# Reshaping an antibody Fv against a bacterial nucleotidyl transferase domain

The target was a bacterial protein containing a polymerase nucleotidyl transferase domain.

Target sequence: MPETESELNNIVLSFINTLKSKGIMLEKVYLYGSRAKGTSRPDSDIDLILVSPKFSKMPFWKRWEIIGNALAEVMEPIEVLAFSPEEFEEKKEKRAGFLQYIIKQPETIDVVF

Starting Fv: VH: QVQLVQSGAEVKKPGSSVKVSCKASGGSLNYRPLSWVRQAPGQGLEWMGWILPLLDQMNYAQKFQGRVIITADESSNTAYMELNSLKSEDTAVYYCAKDGDRDRDYSDYYFSGAFAIWGQGTMVTVSS VL: DIVLTQTPLSLPVSLGDQASISCRSSQSLLSSNGNTYLHWYLQKPGQSPKLLIYKASNRLSGVPDRFSGSGSGTDFTLKISRVEAEDLGVYFCSQSMHPISITFGAGTKLELK

Structure prediction before any mutation:
């Protein structure tokens, strides 16, 4: 469990690089939830939104398998919402939807990688 | 700690449709698949399909393709199963069910198929 | 579809007996990720199924240690070391080897002699 902002950034970048090594180039990563708000506890999840064009032509269970394998390598409490770019744009525009709400919050972090 | 509460029993005529609801409390349905499973009186369990509500993505068991429609309403935290062209053999208890809270085995992060959380069941009787 | 065959279909016992229930799969349930996707449920009359054992041998939190699951590949066993009245009911095995085709065994009724 990360105790500092630096530890959190290292965990997130390690996860992004693990996905890259598995052929999943990410277009966007957002950090949200208690870790983004600064209200996290040591046992809080790391809440991520991932966007990759690689998911556009992939059966969902393949997407799940690849993300699961990457999570198993990192061994950190990361919660993942994974989208293709098309899914992300569609859900981002959904009125009263979860994704629209999260993306508009000032505390949501566009992760630089 | 998610709880699933289903709509009440229904009596239907052959050829009609039924729509059963499954409302979650204590957690969101949106991030992981929710399954529907049925059980005819005195019979075993049959998996019907799942939905991933956040992405509105579904997978149906081959037996029910073309007759079952599984949907969800993200804002009300409720899933639905509609079964069309009902026959007497569709008389059954219909359950919604889902994986329990994630454990540390991330290799099946989204879906393990070990259903730790079940609704109370909805009896659907199809009789002429 | 993967067929699960349970034996026996009916198992009469006295309270305090050891009970053993078999589940045989038509295909291996060992995944390339090292998990074995075989699960055990108990269903009492008028109730929803209740998960006892997941991934062949893991007891769900709150399940008494008199329940144990074993086996690998295609042959699996659920044992109850000392049957209590609350253990009576129908036991189902299930498999989730492929997320698009989940199947259940026909059930084993554990009942008093």

The site spanned a helix bearing Phe60, Trp61, Trp64 and Leu71, the strand from Glu79 to Phe83, and the stretch around Lys91, Lys94 and Phe98. Antibody residues are prefixed H: (heavy) or L: (light), target residues have no prefix, and numbering is sequential along each chain. All structures and binding outcomes were computed, not measured.

## 1. H:Pro33, H:Gln57 and H:Tyr110

The first variant had histidine in place of H:Pro33, phenylalanine in place of H:Gln57 and methionine in place of H:Tyr110. The proline had rested on Trp64 and the glutamine on Phe60, while the tyrosine touched Trp64 and Ile67 and hydrogen-bonded to the Val80 backbone.

With these mutations, the modelled complex seemed far more loosely bound. No reliable binding geometry emerged, so the cause could not be traced, and the starting Fv remained the parent sequence.

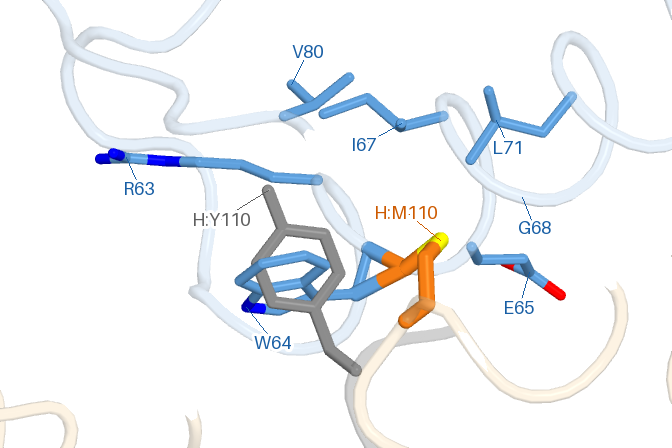
Methionine in place of H:Tyr110 near Trp64, Ile67 and Val80, with the old side chain gray, the new one orange and target residues blue. Dashes in these pictures mark polar contacts in a single prediction; some don't hold up in repeat predictions, and the text doesn't count them.

## 2. H:Tyr31

Threonine went in place of H:Tyr31, which lay against Leu81 and Phe98 in CDR-H1.

The predicted result was an improvement in binding, and this became the parent sequence. Threonine kept only Leu81, but H:Leu54 reached Phe98, and the framework residue H:Glu74 gained a salt bridge to Lys91 and packed against Lys94. Removing the bulky ring probably let these neighbors settle closer.

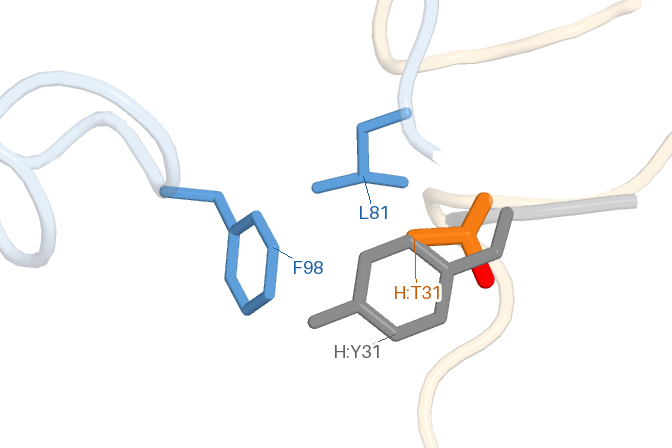
Threonine in place of H:Tyr31, with Leu81 and Phe98.

## 3. H:Asp108

Proline went in place of H:Asp108, a CDR-H3 residue with no consistent target contact.

This made for a worse predicted binder and was dropped. Proline grazed Trp64, Glu65, Gly68 and Asn69, and H:Tyr110 gained Leu71. However, H:Arg102 lost its salt bridge to Glu79, and H:Tyr109 lost both Leu71 and its hydrogen bond to Glu79. In this setting, the constrained backbone may have displaced the loop.

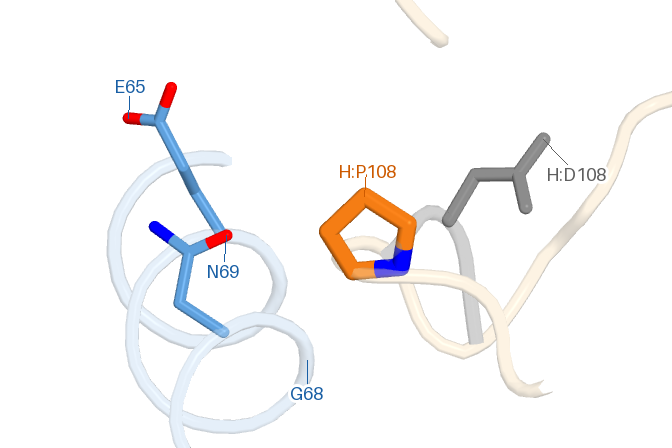
Proline in place of H:Asp108, with Glu65, Gly68 and Asn69.

## 4. H:Leu55, H:Asn59 and L:Ser32

This variant had aspartate in place of H:Leu55, leucine in place of H:Asn59 and threonine in place of L:Ser32. Only H:Leu55 had steady contacts, with Phe83 and Glu87.

The variant was predicted to bind much less tightly than the parent sequence and was discarded. Aspartate still met Phe83 but brought its negative charge close to Glu87, and the H:Glu74 bridge to Lys91 disappeared. H:Leu59 only brushed Phe60, and L:Thr32 stayed clear. Repulsion was a plausible cause, though it was not tested separately.

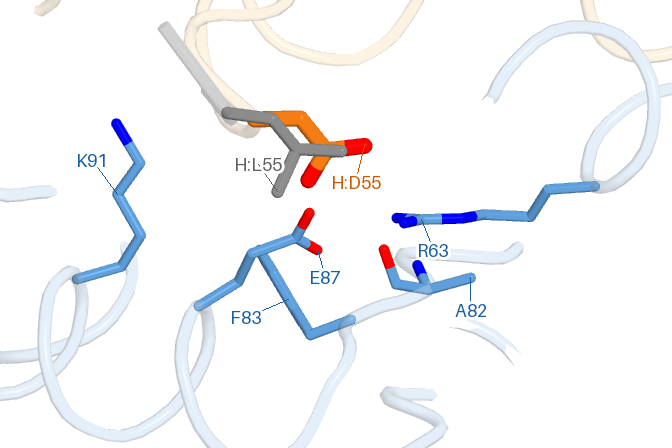
Aspartate in place of H:Leu55, with Phe83, Glu87 and Lys91.

## 5. H:Ser28, H:Leu55 and H:Asp108

Threonine in place of H:Ser28 came with phenylalanine in place of H:Leu55 and proline in place of H:Asp108. Again, only the leucine had been engaged, against Phe83 and Glu87.

Given these mutations, the variant was expected to surpass the parent sequence in binding, and all three were carried forward. The Fv shifted: H:Phe55 nestled among Phe60, Trp64, Ala82 and Phe83, H:Thr28 met Phe98, and H:Pro108 skimmed the helix. H:Asp56 replaced H:Glu74 as the partner of Lys91, while H:Pro33 and H:Trp50 left Trp64. Since proline alone had been unfavorable, the new aromatic packing or the threonine contact probably drove the gain.

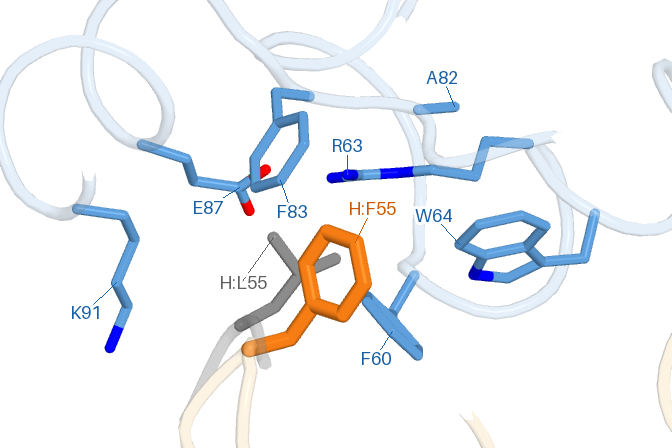
Phenylalanine in place of H:Leu55, with Phe60, Trp64, Ala82 and Phe83.

## 6. H:Arg32

Lysine went in place of H:Arg32, which formed a salt bridge with Glu79.

Predicted binding was comparable, and the parent sequence stood. Lysine made the same bridge, suggesting that the charge mattered more than the group carrying it.

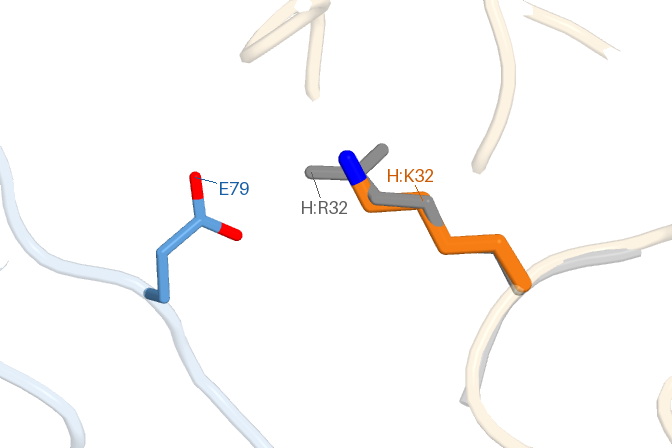
Lysine in place of H:Arg32, with Glu79.

## 7. H:Asp56

Tyrosine went in place of H:Asp56, the salt-bridge partner of Lys91.

With this mutation, the modelled complex seemed much more loosely bound, so aspartate stayed. Tyrosine made only glancing contact with Lys91, and H:Phe55 lost Trp64 as H:Pro33 and H:Trp50 regained it. Losing the charge pair, or having to accommodate a large ring, may have unsettled CDR-H2.

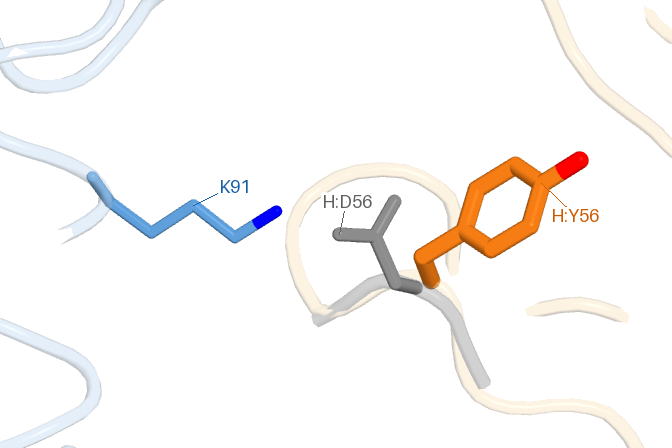
Tyrosine in place of H:Asp56, with Lys91.

## 8. H:Arg32, H:Gln57 and L:Ser32

Here histidine went in place of H:Arg32, methionine in place of H:Gln57 and aspartate in place of L:Ser32. The originals had respectively paired with Glu79, leaned on Phe60 and brushed Glu65.

The computed result was a large loss of binding, and none was kept. Methionine still met Phe60, but histidine scarcely reached Glu79 and L:Asp32 made no lasting contact. Histidine is short and mostly neutral, making the lost salt bridge the likeliest of several suspects.

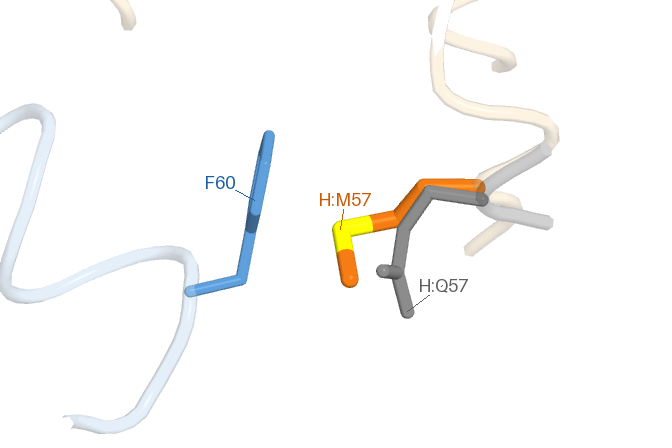
Methionine in place of H:Gln57, with Phe60.

## 9. H:Leu29, H:Leu54 and H:Pro108

This variant had isoleucine in place of H:Leu29, valine in place of H:Leu54 and asparagine in place of H:Pro108. H:Leu29 had been off the interface, H:Leu54 covered Leu81, Phe83 and Phe98, and the proline skimmed Trp64, Glu65 and Gly68.

Together they made for a better predicted binder, which became the parent sequence. Valine retained only Phe98, and neither isoleucine nor asparagine held a contact. H:Asn30 gained Phe98, and H:Pro33 and H:Trp50 returned to Trp64, which H:Phe55 left. H:Tyr110 lost Leu71, and the H:Asp56 bridge to Lys91 broke, so that bridge was apparently dispensable here. These mixed changes did not clearly explain the gain.

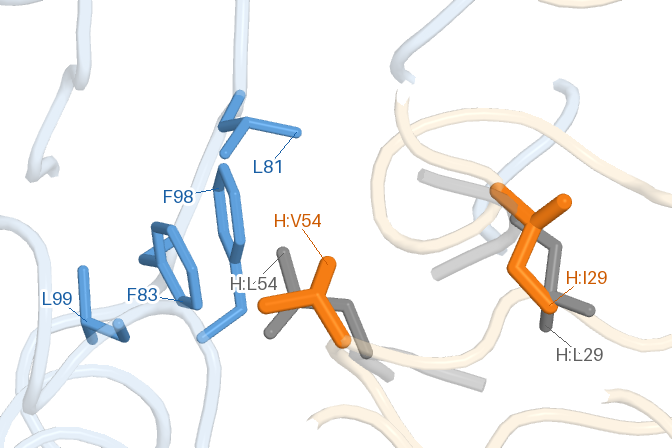
Valine in place of H:Leu54 and isoleucine in place of H:Leu29, with Leu81, Phe83 and Phe98.

## 10. H:Arg104, H:Asn108 and L:Leu60

Prolines went in place of H:Arg104 and H:Asn108, and phenylalanine in place of L:Leu60. None of the originals steadily touched the target.

The variant was predicted to bind about as tightly as the parent sequence, which was retained. Only H:Pro108 engaged, packing on Gly68 with a backbone hydrogen bond. The effect of proline there seemed to depend on the surrounding sequence.

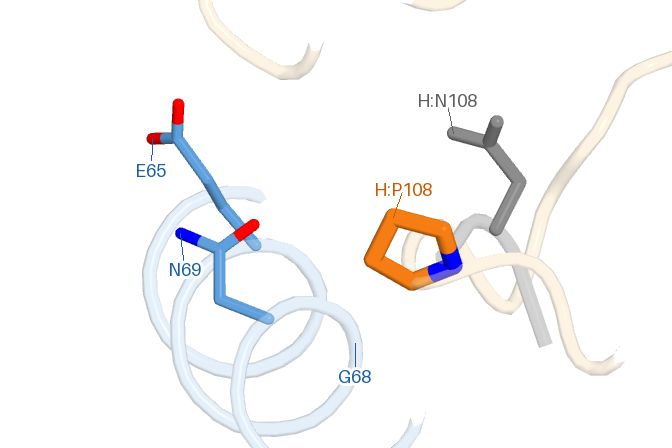
Proline in place of H:Asn108, with Glu65, Gly68 and Asn69.

## 11. H:Thr31, H:Tyr106 and H:Tyr110

Tyrosine went in place of H:Thr31, aspartate in place of H:Tyr106 and arginine in place of H:Tyr110. The threonine had been touching Leu81 and Phe98. H:Tyr106 lay across Leu71, Met75, Glu76 and Pro77, and H:Tyr110 against Trp64.

This variant was expected to fall far short of the parent sequence in binding and was set aside. H:Tyr31 kept both contacts, but neither charged residue engaged. Stripping two rings from largely nonpolar surfaces probably hurt, and restoring the previously less favored H:Tyr31 may have contributed.

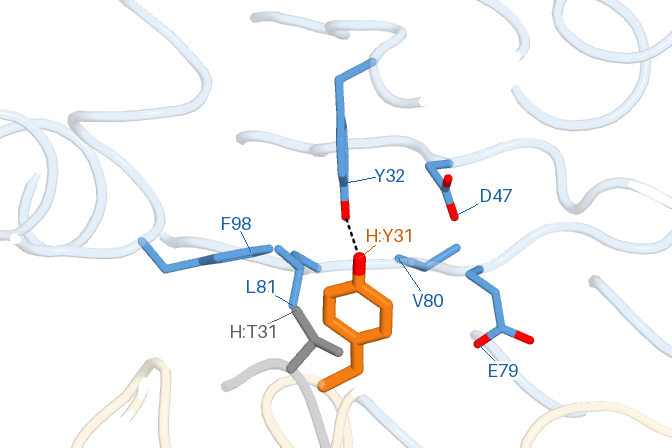
Tyrosine in place of H:Thr31, with Glu79, Leu81 and Phe98.

## 12. H:Thr31, H:Gln57 and H:Ser107

Isoleucine went in place of H:Thr31, glutamate in place of H:Gln57 and glycine in place of H:Ser107. The threonine had met Leu81 and Phe98, the glutamine Phe60, and the serine, faintly, Gly68.

Binding was likely to be comparable, by prediction, so the parent sequence stayed. Isoleucine added Glu79, glutamate kept Phe60, and glycine grazed Gly68 and Leu71, while H:Tyr106 lost Met75, Glu76 and Pro77. Gains and losses may have cancelled.

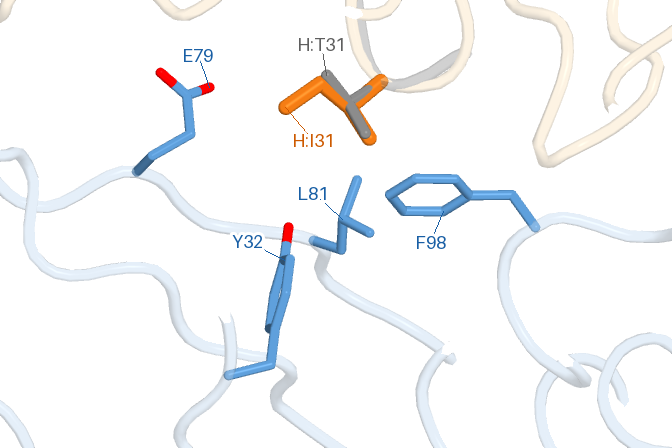
Isoleucine in place of H:Thr31, with Glu79, Leu81 and Phe98.

## 13. H:Arg32

Lysine in place of H:Arg32, still paired with Glu79, was tried in the newer parent sequence.

The modelled complex seemed just as tightly bound, and arginine was retained. Lysine again preserved the bridge, and H:Leu52 lost Phe60 at no evident cost.

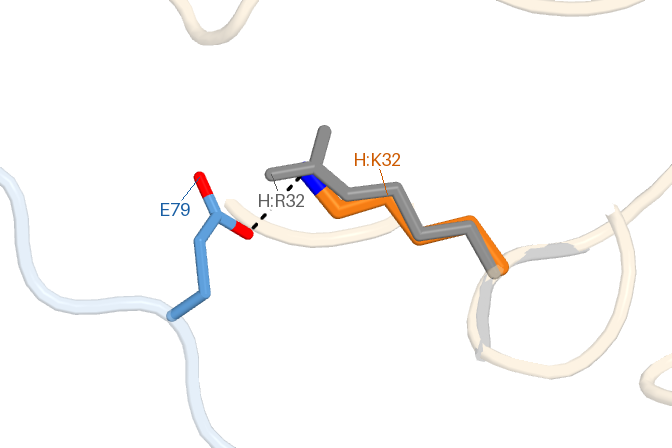
Lysine in place of H:Arg32, with Glu79.

## 14. H:Tyr106

Phenylalanine went in place of H:Tyr106, which spanned Leu71, Met75, Glu76 and Pro77.

The prediction was essentially no change in binding, and tyrosine stayed. Phenylalanine kept all those contacts except Leu71, suggesting that the hydroxyl contributed little.

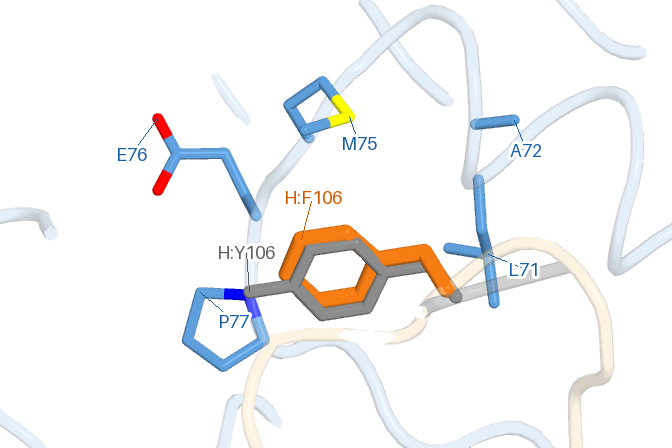
Phenylalanine in place of H:Tyr106, with Leu71, Met75, Glu76 and Pro77.

## 15. H:Arg32, H:Phe55 and H:Phe111

Isoleucine went in place of H:Arg32, and methionines in place of H:Phe55 and H:Phe111. The arginine had paired with Glu79, H:Phe55 contacted Phe60, Leu81, Ala82 and Phe83, and H:Phe111 rested on Trp64.

These made for a much worse predicted binder and were rejected. Isoleucine lost Glu79 and H:Met55 kept only Phe83, although H:Met111 still met Trp64. The missing charge and the reduced packing could both have contributed.

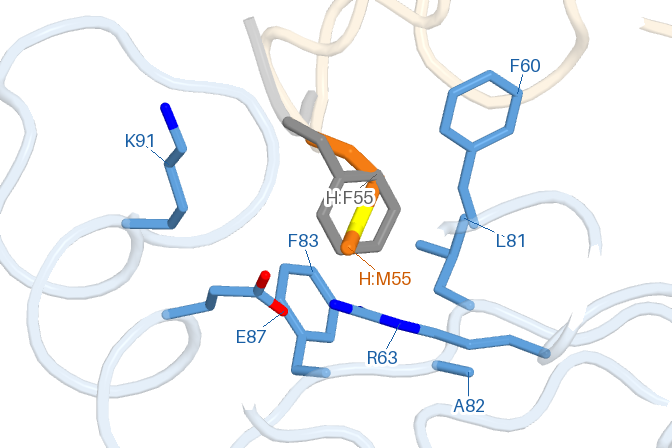
Methionine in place of H:Phe55, with Phe60, Leu81, Ala82 and Phe83.

## What the target wanted

Variant 9 was the best overall, with a confidently modelled interface and predicted binding far better than at the start. It differed from the starting Fv by H:Thr28, H:Ile29, H:Thr31, H:Val54, H:Phe55 and H:Asn108.

Final Fv: VH: QVQLVQSGAEVKKPGSSVKVSCKASGGTINTRPLSWVRQAPGQGLEWMGWILPVFDQMNYAQKFQGRVIITADESSNTAYMELNSLKSEDTAVYYCAKDGDRDRDYSNYYFSGAFAIWGQGTMVTVSS VL: DIVLTQTPLSLPVSLGDQASISCRSSQSLLSSNGNTYLHWYLQKPGQSPKLLIYKASNRLSGVPDRFSGSGSGTDFTLKISRVEAEDLGVYFCSQSMHPISITFGAGTKLELK

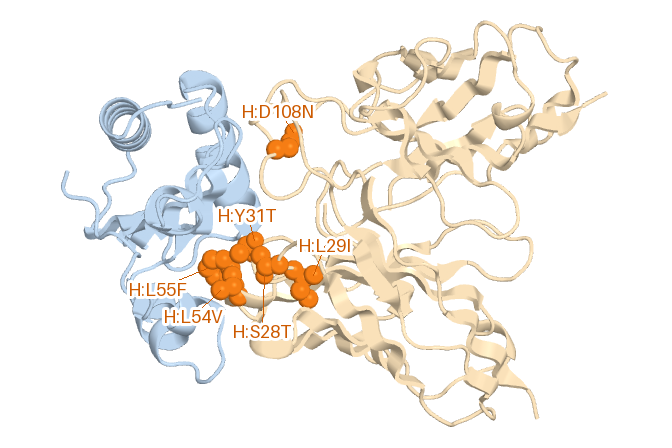
The final complex, with the target pale blue, the binder pale orange and the side chains that differ from the start as orange spheres.

The predictions favored broad nonpolar packing supported by a few charge pairs. H:Phe55 covered Phe60 and the strand from Leu81 to Phe83. H:Pro33, H:Trp50, H:Tyr110 and H:Phe111 gathered around Trp64, while L:Pro99 and L:Ile100 met Trp61. Around Leu81 and Phe98, compact side chains such as H:Thr28, H:Thr31 and H:Val54 were accommodated, though only H:Thr31 was shown on its own to improve predicted binding.

Glu79 appeared to want a positive partner at H:32, either arginine or lysine, and also took a hydrogen bond from H:Tyr109. Either tyrosine or phenylalanine served at H:106, and the framework's H:Glu74 paired with Lys94.

The predictions argued against tyrosine at H:31 or H:56. Less certainly, since these came in combinations, they disfavored an acid at H:55 beside Glu87, loss of the positive charge at H:32, and charged replacements for the rings at H:106 and H:110.